Target, the PucR C-terminal helix-turn-helix domain-containing protein of Caryophanon tenue: MQHVLLFLQRADPSQLVSYYETVIGALIDYDQRQDAQLLYTLQIYFEHNGNLNKTAKQLNLSLPGLRYRIEKIESLISVDIKTGDGRFQCQLALQFYYAVQAIHF

Starting binder, a 71-residue minibinder: SEEERQWEKFKKAMKKFIKLLRERAKESEEEKEKLYELLRALAVALSEALAKGNIEAAVEAVEKLIEILEQ

A model of the two together, with the target as the first chain:
């Protein structure tokens, strides 16, 4: 929580980008290079509150396929998506990322 | 829980806000700088709300910015 607040308190658009890059930047880079859809996977995972069965169904993935993606996401980012604080940080980072994308793309 | 309920409200409000940002950004390249200022204002408001542990204030901040975009 406190690291999120430090970035947000700077009130600078470049710092907003720096915030979500710190949290999910590795996923953004990986998806661009590999066309892997890990960001989308993480978004759907949070929309289902971490329910693997519902997430896999919406993504048209097998459970092993989804587990592989979740493990890859966990290996690429430093926050723990299975904790309350980690989920909050990632969800906030995703929202800001999508807001910036909406403005420019 | 109440925290989960407020978080769901926040996500719903942000979804609407992002949709409005996208619509306004398509109207004009000049508008994009104004939209960045609104997003920066949101970031400041969220920082204050979350520092106080007040997710409801965060929801209200998003809702106020939605009203600005709808004018």
């Amino acid at each position: 929580m406190q690291h999120v607040l430090l970035f947000l308190q700077r009130a600078d658009p470049s710092q907003l980008v720096s915030y979500y890059e710190t949290v999910i930047g590795a996923l953004i880079d990986y998806d661009q290079r590999q066309d892997a859809q890990l960001l989308y996977t993480l978004q759907i995972y949070f929309e289902h509150n971490g329910n693997l069965n519902k997430t896999a169904k919406q993504l048209n993935l097998s459970l092993p396929g989804l587990r592989y993606r979740i493990e890859k996401i966990e290996s690429l980012i430093s926050v723990d998506i299975k904790t309350g604080d980690g989920r909050f940080q990632c969800q906030l980072a995703l929202q800001f990322y999508y807001a910036v994308q909406a403005i420019h793309f | 829980s109440e925290e989960e309920r407020q978080w769901e409200k926040f996500k719903k409000a942000m979804k609407k806000f992002i949709k409005l940002l996208r619509e306004r950004a398509k109207e004009s390249e000049e508008e994009k700088e104004k939209l960045y200022e609104l997003l920066r204002a949101l970031a400041v408001a969220l920082s204050e709300a979350l520092a106080k542990g007040n997710i409801e204030a965060a929801v209200e901040a998003v809702e106020k910015l939605i009203e600005i975009l709808e004018q």

The site is largely helical and hydrophobic. It follows the target from Phe88 to His104 and takes in the neighborhoods of Pro13 and Phe46. The binder lays its first and second helices against this surface.

Structures and outcomes alike are computed, not measured, with each effect judged by comparing modelled interfaces. Every step makes one or more substitutions in the reference, the best binder up to that point.

## Step 1: position 36

Q: True or false: Y36F is predicted to make the binder a weaker binder of the target.

A: False; its predicted binding barely shifts, and the reference stays. Tyr36, in the binder's second helix, touches the target's Pro13, Ile103 and His104 and hydrogen-bonds to the histidine. Phenylalanine gives up that bond and trades Pro13 for Val100, which suggests that nonpolar contact serves about as well here.

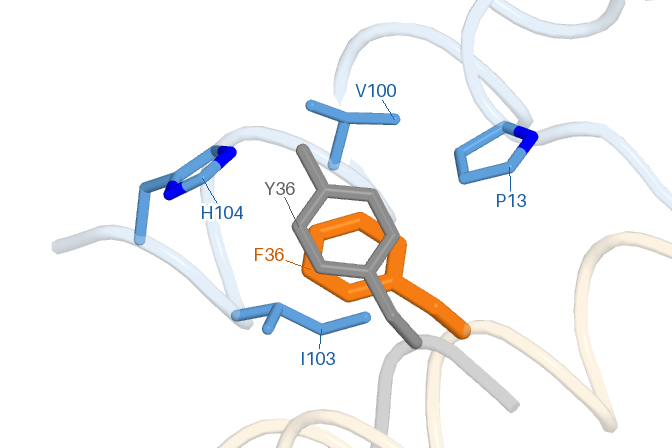
Y36F, with the old side chain in gray, the new one in orange, and target residues Pro13, Val100, Ile103 and His104 in blue. Throughout, dashed lines are the polar contacts of just the one model drawn; the text follows the consensus of the predictions, so the two can differ.

## Step 2: positions 32 and 55

Q: True or false: relative to the reference, K32Q+I55R would favor binding in the model.

A: False; it is predicted to disfavor binding, and both are dropped. Lys32, in the second helix, rests against the target's Ile103, while Ile55, in the third, makes no consistent contact. The variant cannot be placed reliably, so its contacts are unknown, and neither substitution can be singled out.

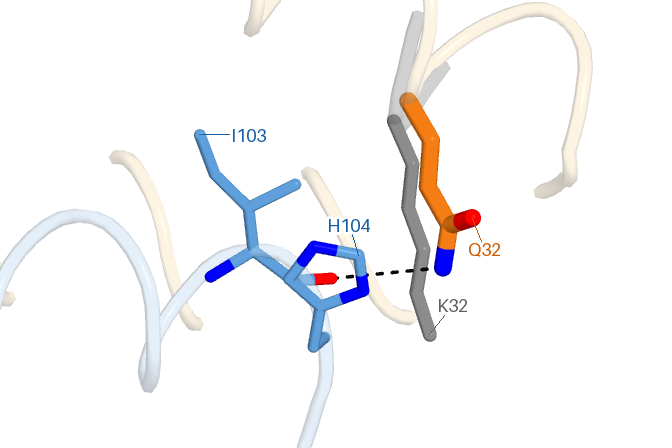
K32Q beside target residues Ile103 and His104.

## Step 3: position 11

Q: Will the modelled target be bound less tightly after K11R?

A: No, far more tightly by prediction, and this variant becomes the reference. Lys11, in the first helix, only grazes the target's Phe46, Glu47, Asn49 and Gln91. Arginine settles against Phe46 and hydrogen-bonds to its backbone, as well as to Asn49 and Gln91. Since the charge is unchanged, the gain probably comes from the guanidinium group, which can donate hydrogen bonds in several directions across a wider span.

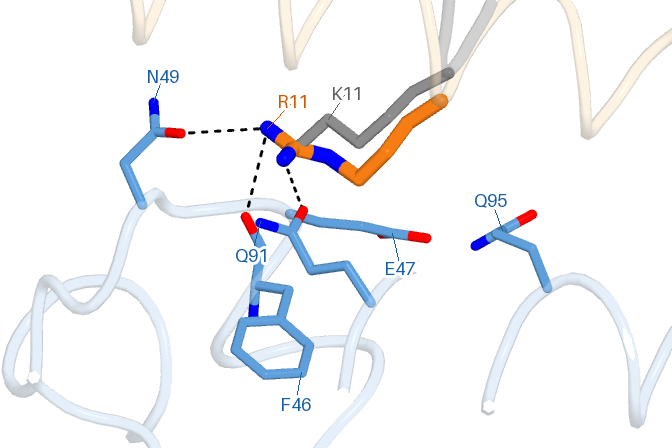
K11R among target residues Phe46, Glu47, Asn49, Gln91 and Gln95.

## Step 4: positions 36 and 50

Q: Classify the predicted effect of Y36M+L50V on binding as increased, decreased, or unchanged.

A: Increased, and both are carried forward. In the reference, Tyr36 meets the target's Pro13 and Ile103, whereas methionine meets Ile103 and His104. Farther along the second helix, Val50 keeps the contact Leu50 makes with the target's Leu5 and adds Phe88. A flexible methionine and a compact valine may both fit these surfaces more comfortably, but the credit belongs to the pair.

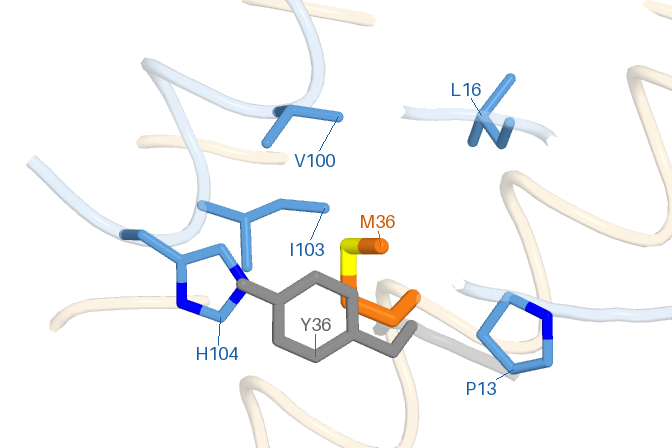
Y36M with target residues Pro13, Leu16, Val100, Ile103 and His104.

## Step 5: position 18

Q: How does the I18V variant stack up against the reference on predicted binding?

A: Behind it, so Ile18 stays. This first-helix residue lies against the target's Tyr98 and Ala99, and valine reaches the same partners. The contacts alone do not explain the loss, though a side chain one carbon smaller may cover that nonpolar patch less fully.

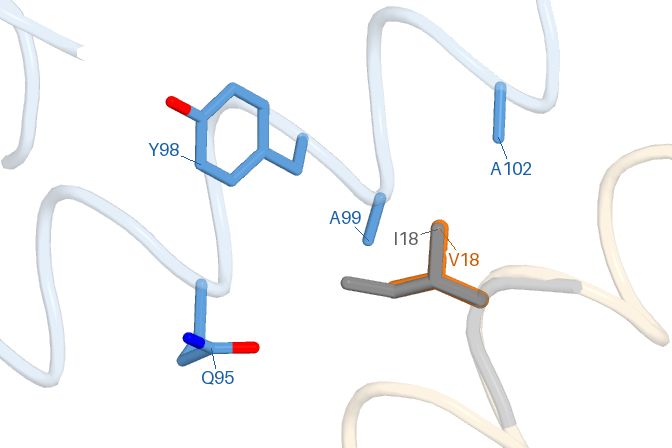
I18V near target residues Gln95, Tyr98, Ala99 and Ala102.

## Step 6: position 21

Q: Is L21V likely to make the binder stickier toward the target in the model?

A: No, it is predicted to be much less sticky, and is set aside. Leu21, in the first helix, bridges the target's Ala99 and Ile103, while valine reaches only Ile103. Farther away, the binder's Glu4 loses touch with the target's Asn49, and Arg11 loses its hydrogen bond to the target's Gln91. Valine is shorter and branches next to the backbone, which suits helices less well, so it may unsettle how the whole helix sits.

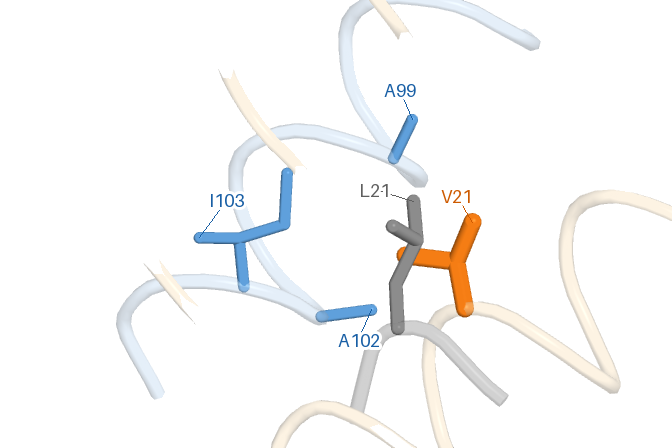
L21V facing target residues Ala99, Ala102 and Ile103.

## Step 7: position 10

Q: True or false: F10L is expected to make the binder a weaker binder.

A: True, predicted binding becomes much weaker, and Phe10 is retained. Its ring extends from the first helix to the target's Leu92. With leucine there is no trustworthy placement to inspect. The broad ring may support the interface or the binder's own fold in a way that a smaller hydrophobic group cannot.

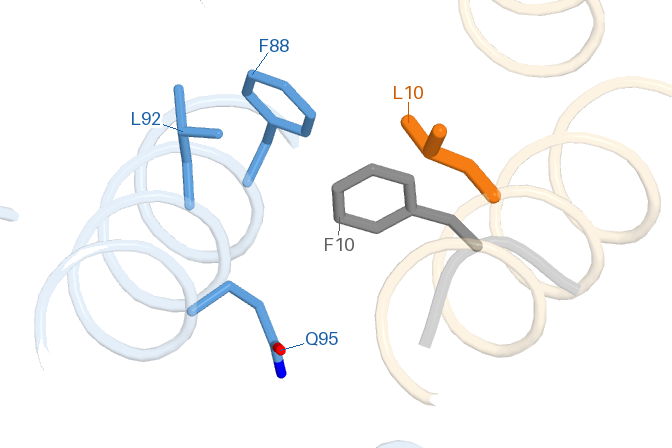
F10L with target residues Phe88, Leu92 and Gln95.

## Step 8: position 40

Q: True or false: relative to the reference, R40S would favor predicted binding.

A: True, and it joins the reference. Arg40, in the second helix, touches the target's Pro13; serine touches Ala11 and Asp12 as well. The binder's Met36 also gains Pro13, although its Leu39 loses the target's Phe96. A positive charge might seem attractive near an aspartate, but a small side chain apparently lets the helix nestle closer to this loop.

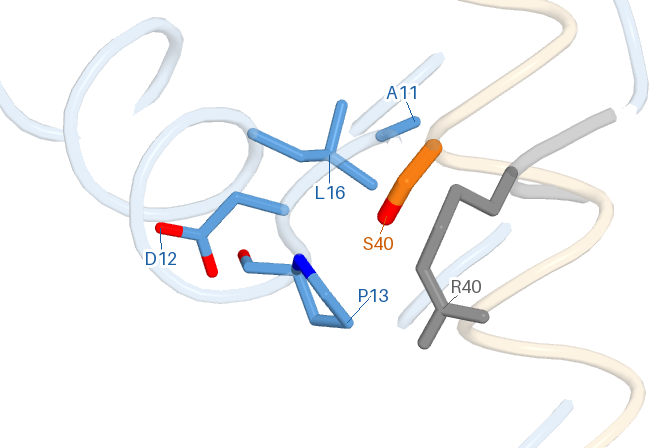
R40S beside target residues Ala11, Asp12, Pro13 and Leu16.

## Step 9: position 52

Q: Will the modelled target be bound less tightly after K52N?

A: No, about equally tightly by prediction, so the reference stands. At the end of the second helix, neither lysine nor asparagine holds a contact with the target. A hydrogen bond appears elsewhere, from the binder's Glu8 to the target's Asn49, without evident benefit.

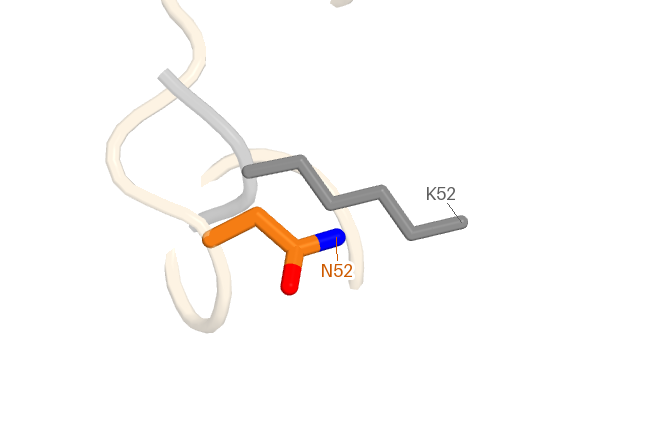
K52N, with no target residue near enough to be drawn.

## Step 10: positions 21 and 22

Q: Classify the computed effect of L21A+R22E on binding as increased, decreased, or unchanged.

A: Decreased, and neither is kept. Alanine at 21 loses the target's Ala99 and only brushes Ile103. Next door in the first helix, Glu22 touches the target's Ala102 just as Arg22 does. Lost hydrophobic contact is a plausible cause, but the charge reversal is not tested separately. The drop is smaller than with L21V, so size at 21 is probably not the whole story.

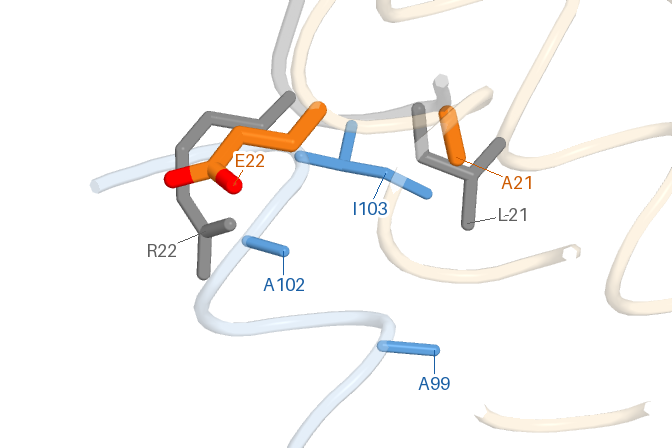
L21A+R22E opposite target residues Ala99, Ala102 and Ile103.

## Step 11: position 39

Q: How does the L39F variant stack up against the reference on modelled binding?

A: Far behind it, so Leu39 remains. From the second helix, leucine meets the target's Leu16 and Ala99. Phenylalanine keeps these and adds Phe96 and Val100, yet touching more residues need not mean fitting better. The rigid ring may crowd this spot and hold the surrounding surfaces apart.

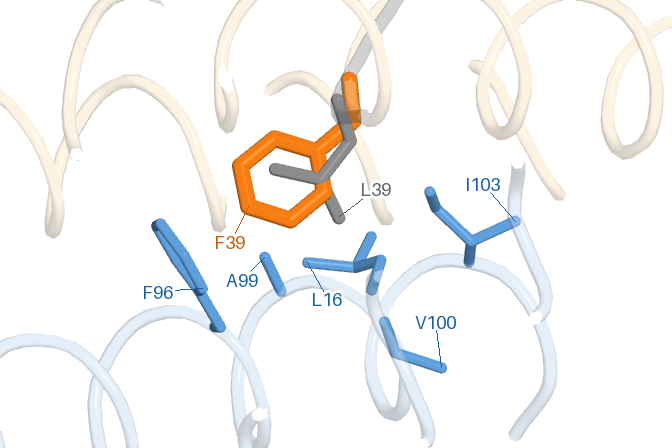
L39F among target residues Leu16, Phe96, Ala99, Val100 and Ile103.

## Step 12: position 37

Q: Is E37R likely to make the binder stickier in the model?

A: No, predicted binding is essentially unchanged, and Glu37 stays. This second-helix residue skims the target's Ala11 and Pro13, and arginine skims only Pro13. With so little contact and no charged partner, reversing the charge seems to matter little.

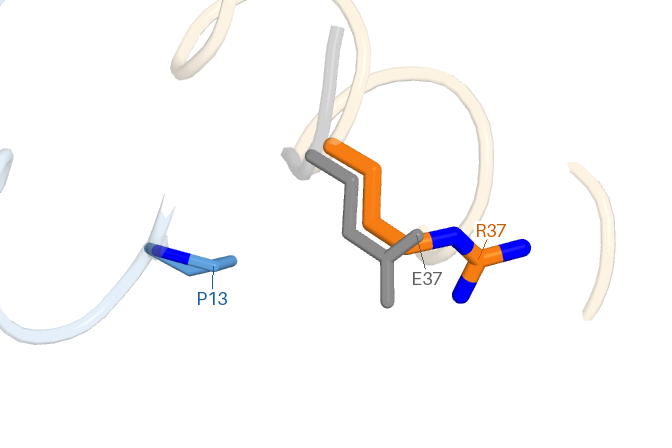
E37R near the target's Pro13.

## Step 13: position 36

Q: True or false: M36E is predicted to make the binder a weaker binder.

A: True, much weaker in the model, and Met36 is kept. Methionine now spans the target's Pro13, Val100, Ile103 and His104. Glutamate hydrogen-bonds to His104 and still meets Ile103, but loses Pro13 and Val100. A carboxylate is costly to pull out of water, and the bond probably cannot repay that cost in such nonpolar surroundings. This agrees with Y36F, where a bond to His104 appears dispensable.

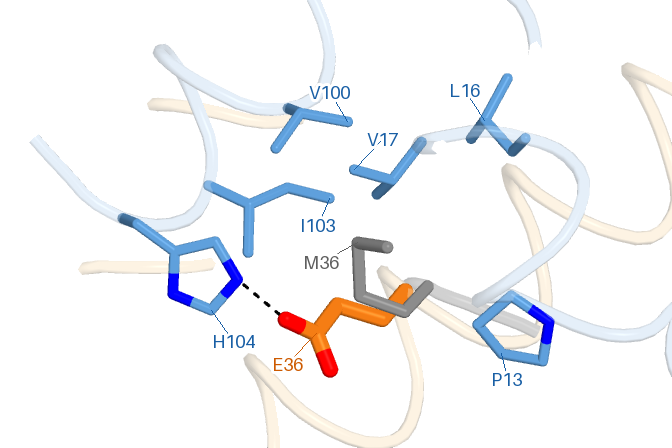
M36E with target residues Pro13, Leu16, Val17, Val100, Ile103 and His104.

## Step 14: position 45

Q: True or false: relative to the reference, A45T would favor computed binding.

A: False; predicted binding is about the same, and the reference holds. Ala45 lies in the second helix but makes no lasting contact with the target, and neither does threonine. The added hydroxyl and methyl groups seem to find nothing to engage.

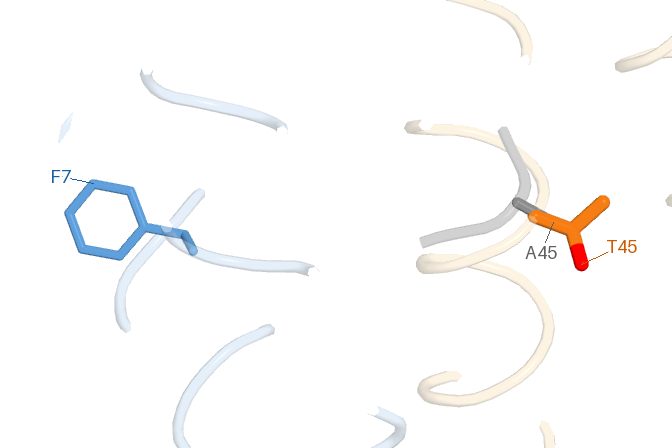
A45T with the target's Phe7.

## Step 15: position 35

Q: Will the modelled target be bound less tightly after L35I?

A: Yes, far less tightly by prediction, so Leu35 stays. Both isomers reach the target's Ile103 from the second helix, but contacts elsewhere fall away: the binder's Phe10 loses Leu92, its Leu21 loses Ile103, and its Met36 loses His104. Arg11 also comes close to the target's Arg87, a like charge. Moving the branch nearer the backbone may shift the binder's helices enough to disturb distant contacts.

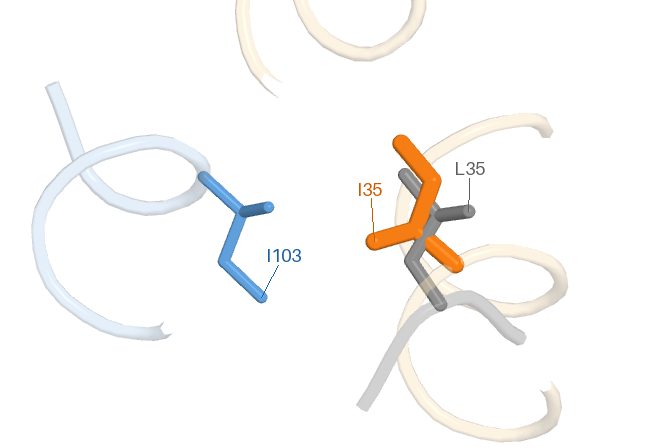
L35I against the target's Ile103.

## Step 16: position 45

Q: Classify the predicted effect of A45V on binding as increased, decreased, or unchanged.

A: Essentially unchanged, and Ala45 remains. Like alanine and threonine, valine forms no regular contact with the target, so this position appears to tolerate small side chains, polar or not. The bond from the binder's Glu8 to the target's Asn49 appears again, still without a clear gain.

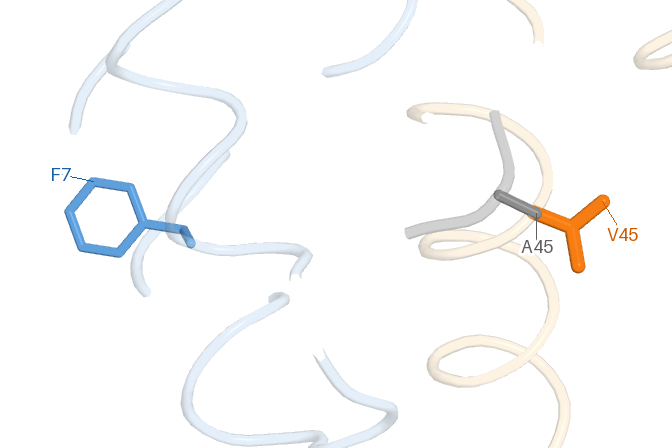
A45V with the target's Phe7.

## Step 17: position 4

Q: How does the E4D variant stack up against the reference on computed binding?

A: Roughly level, so Glu4 is retained. Near the start of the first helix, either acid touches the target's Asn49, and with aspartate the binder's Glu8 hydrogen-bonds to that residue too. This edge of the interface seems indifferent to a slightly shorter side chain of the same charge.

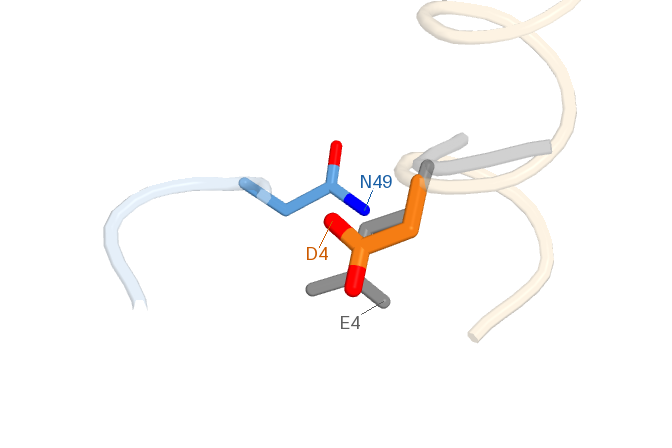
E4D beside the target's Asn49.

## Step 18: position 21

Q: Is L21Y likely to make the binder stickier in the model?

A: No, it is predicted to be much less sticky, and Leu21 stays. Leucine lies against the target's Ala99 and Ile103, whereas the tyrosine variant yields no dependable arrangement from which to read contacts. A bulky ring with a polar tip may not fit there. Alongside the valine and alanine variants, this suggests a need for leucine's particular size and shape.

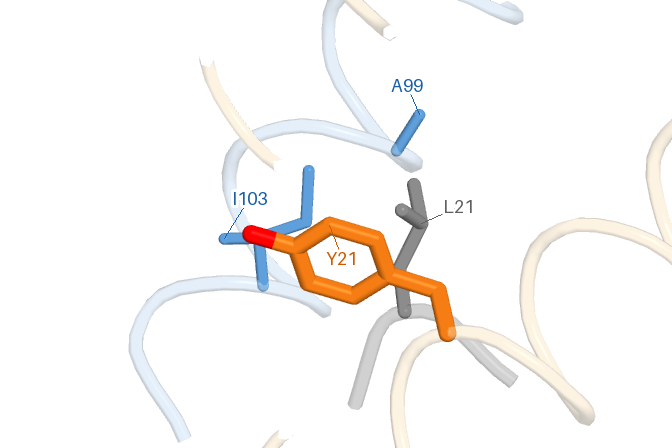
L21Y facing target residues Ala99 and Ile103.

## What the target asks of a binder

The best design carries K11R+Y36M+R40S+L50V. Its interface is modelled with confidence, and its predicted binding is far better than that of the starting binder.

Final sequence: SEEERQWEKFRKAMKKFIKLLRERAKESEEEKEKLMELLSALAVALSEAVAKGNIEAAVEAVEKLIEILEQ

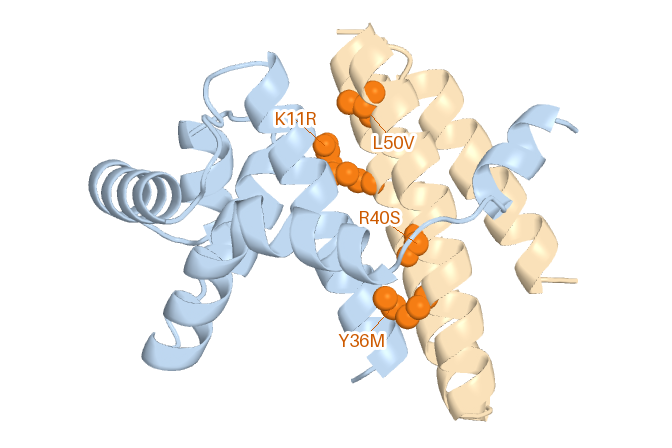
The whole final complex, with the target in pale blue, the binder in pale orange, and side chains that differ from the start as orange spheres.

The predictions favor a closely fitted hydrophobic face along the target's helix from Phe88 to His104. On the binder, that means an aromatic ring at 10 against Leu92, isoleucine at 18 against Tyr98 and Ala99, and leucines at 21, 35 and 39 around Ala99, Ile103 and Leu16. Position 36 suits a largely nonpolar side chain, with methionine favored in combination with valine at 50. The binder's Trp7, Met14 and Leu46 also line the interface, though none is varied.

Around this face, the models favor arginine at binder position 11, hydrogen-bonding to the target's Phe46 backbone and Gln91, and a small residue such as serine at 40, beside the target's Ala11, Asp12 and Pro13. Binder positions 4, 37, 45 and 52 tolerate the substitutions tried but gain nothing from them.

The predictions argue against shrinking the binder's side chains at 10, 18 or 21, putting aromatic rings at 21 or 39, branching next to the backbone at 21 or 35, and placing an acid at 36, even one that makes a hydrogen bond.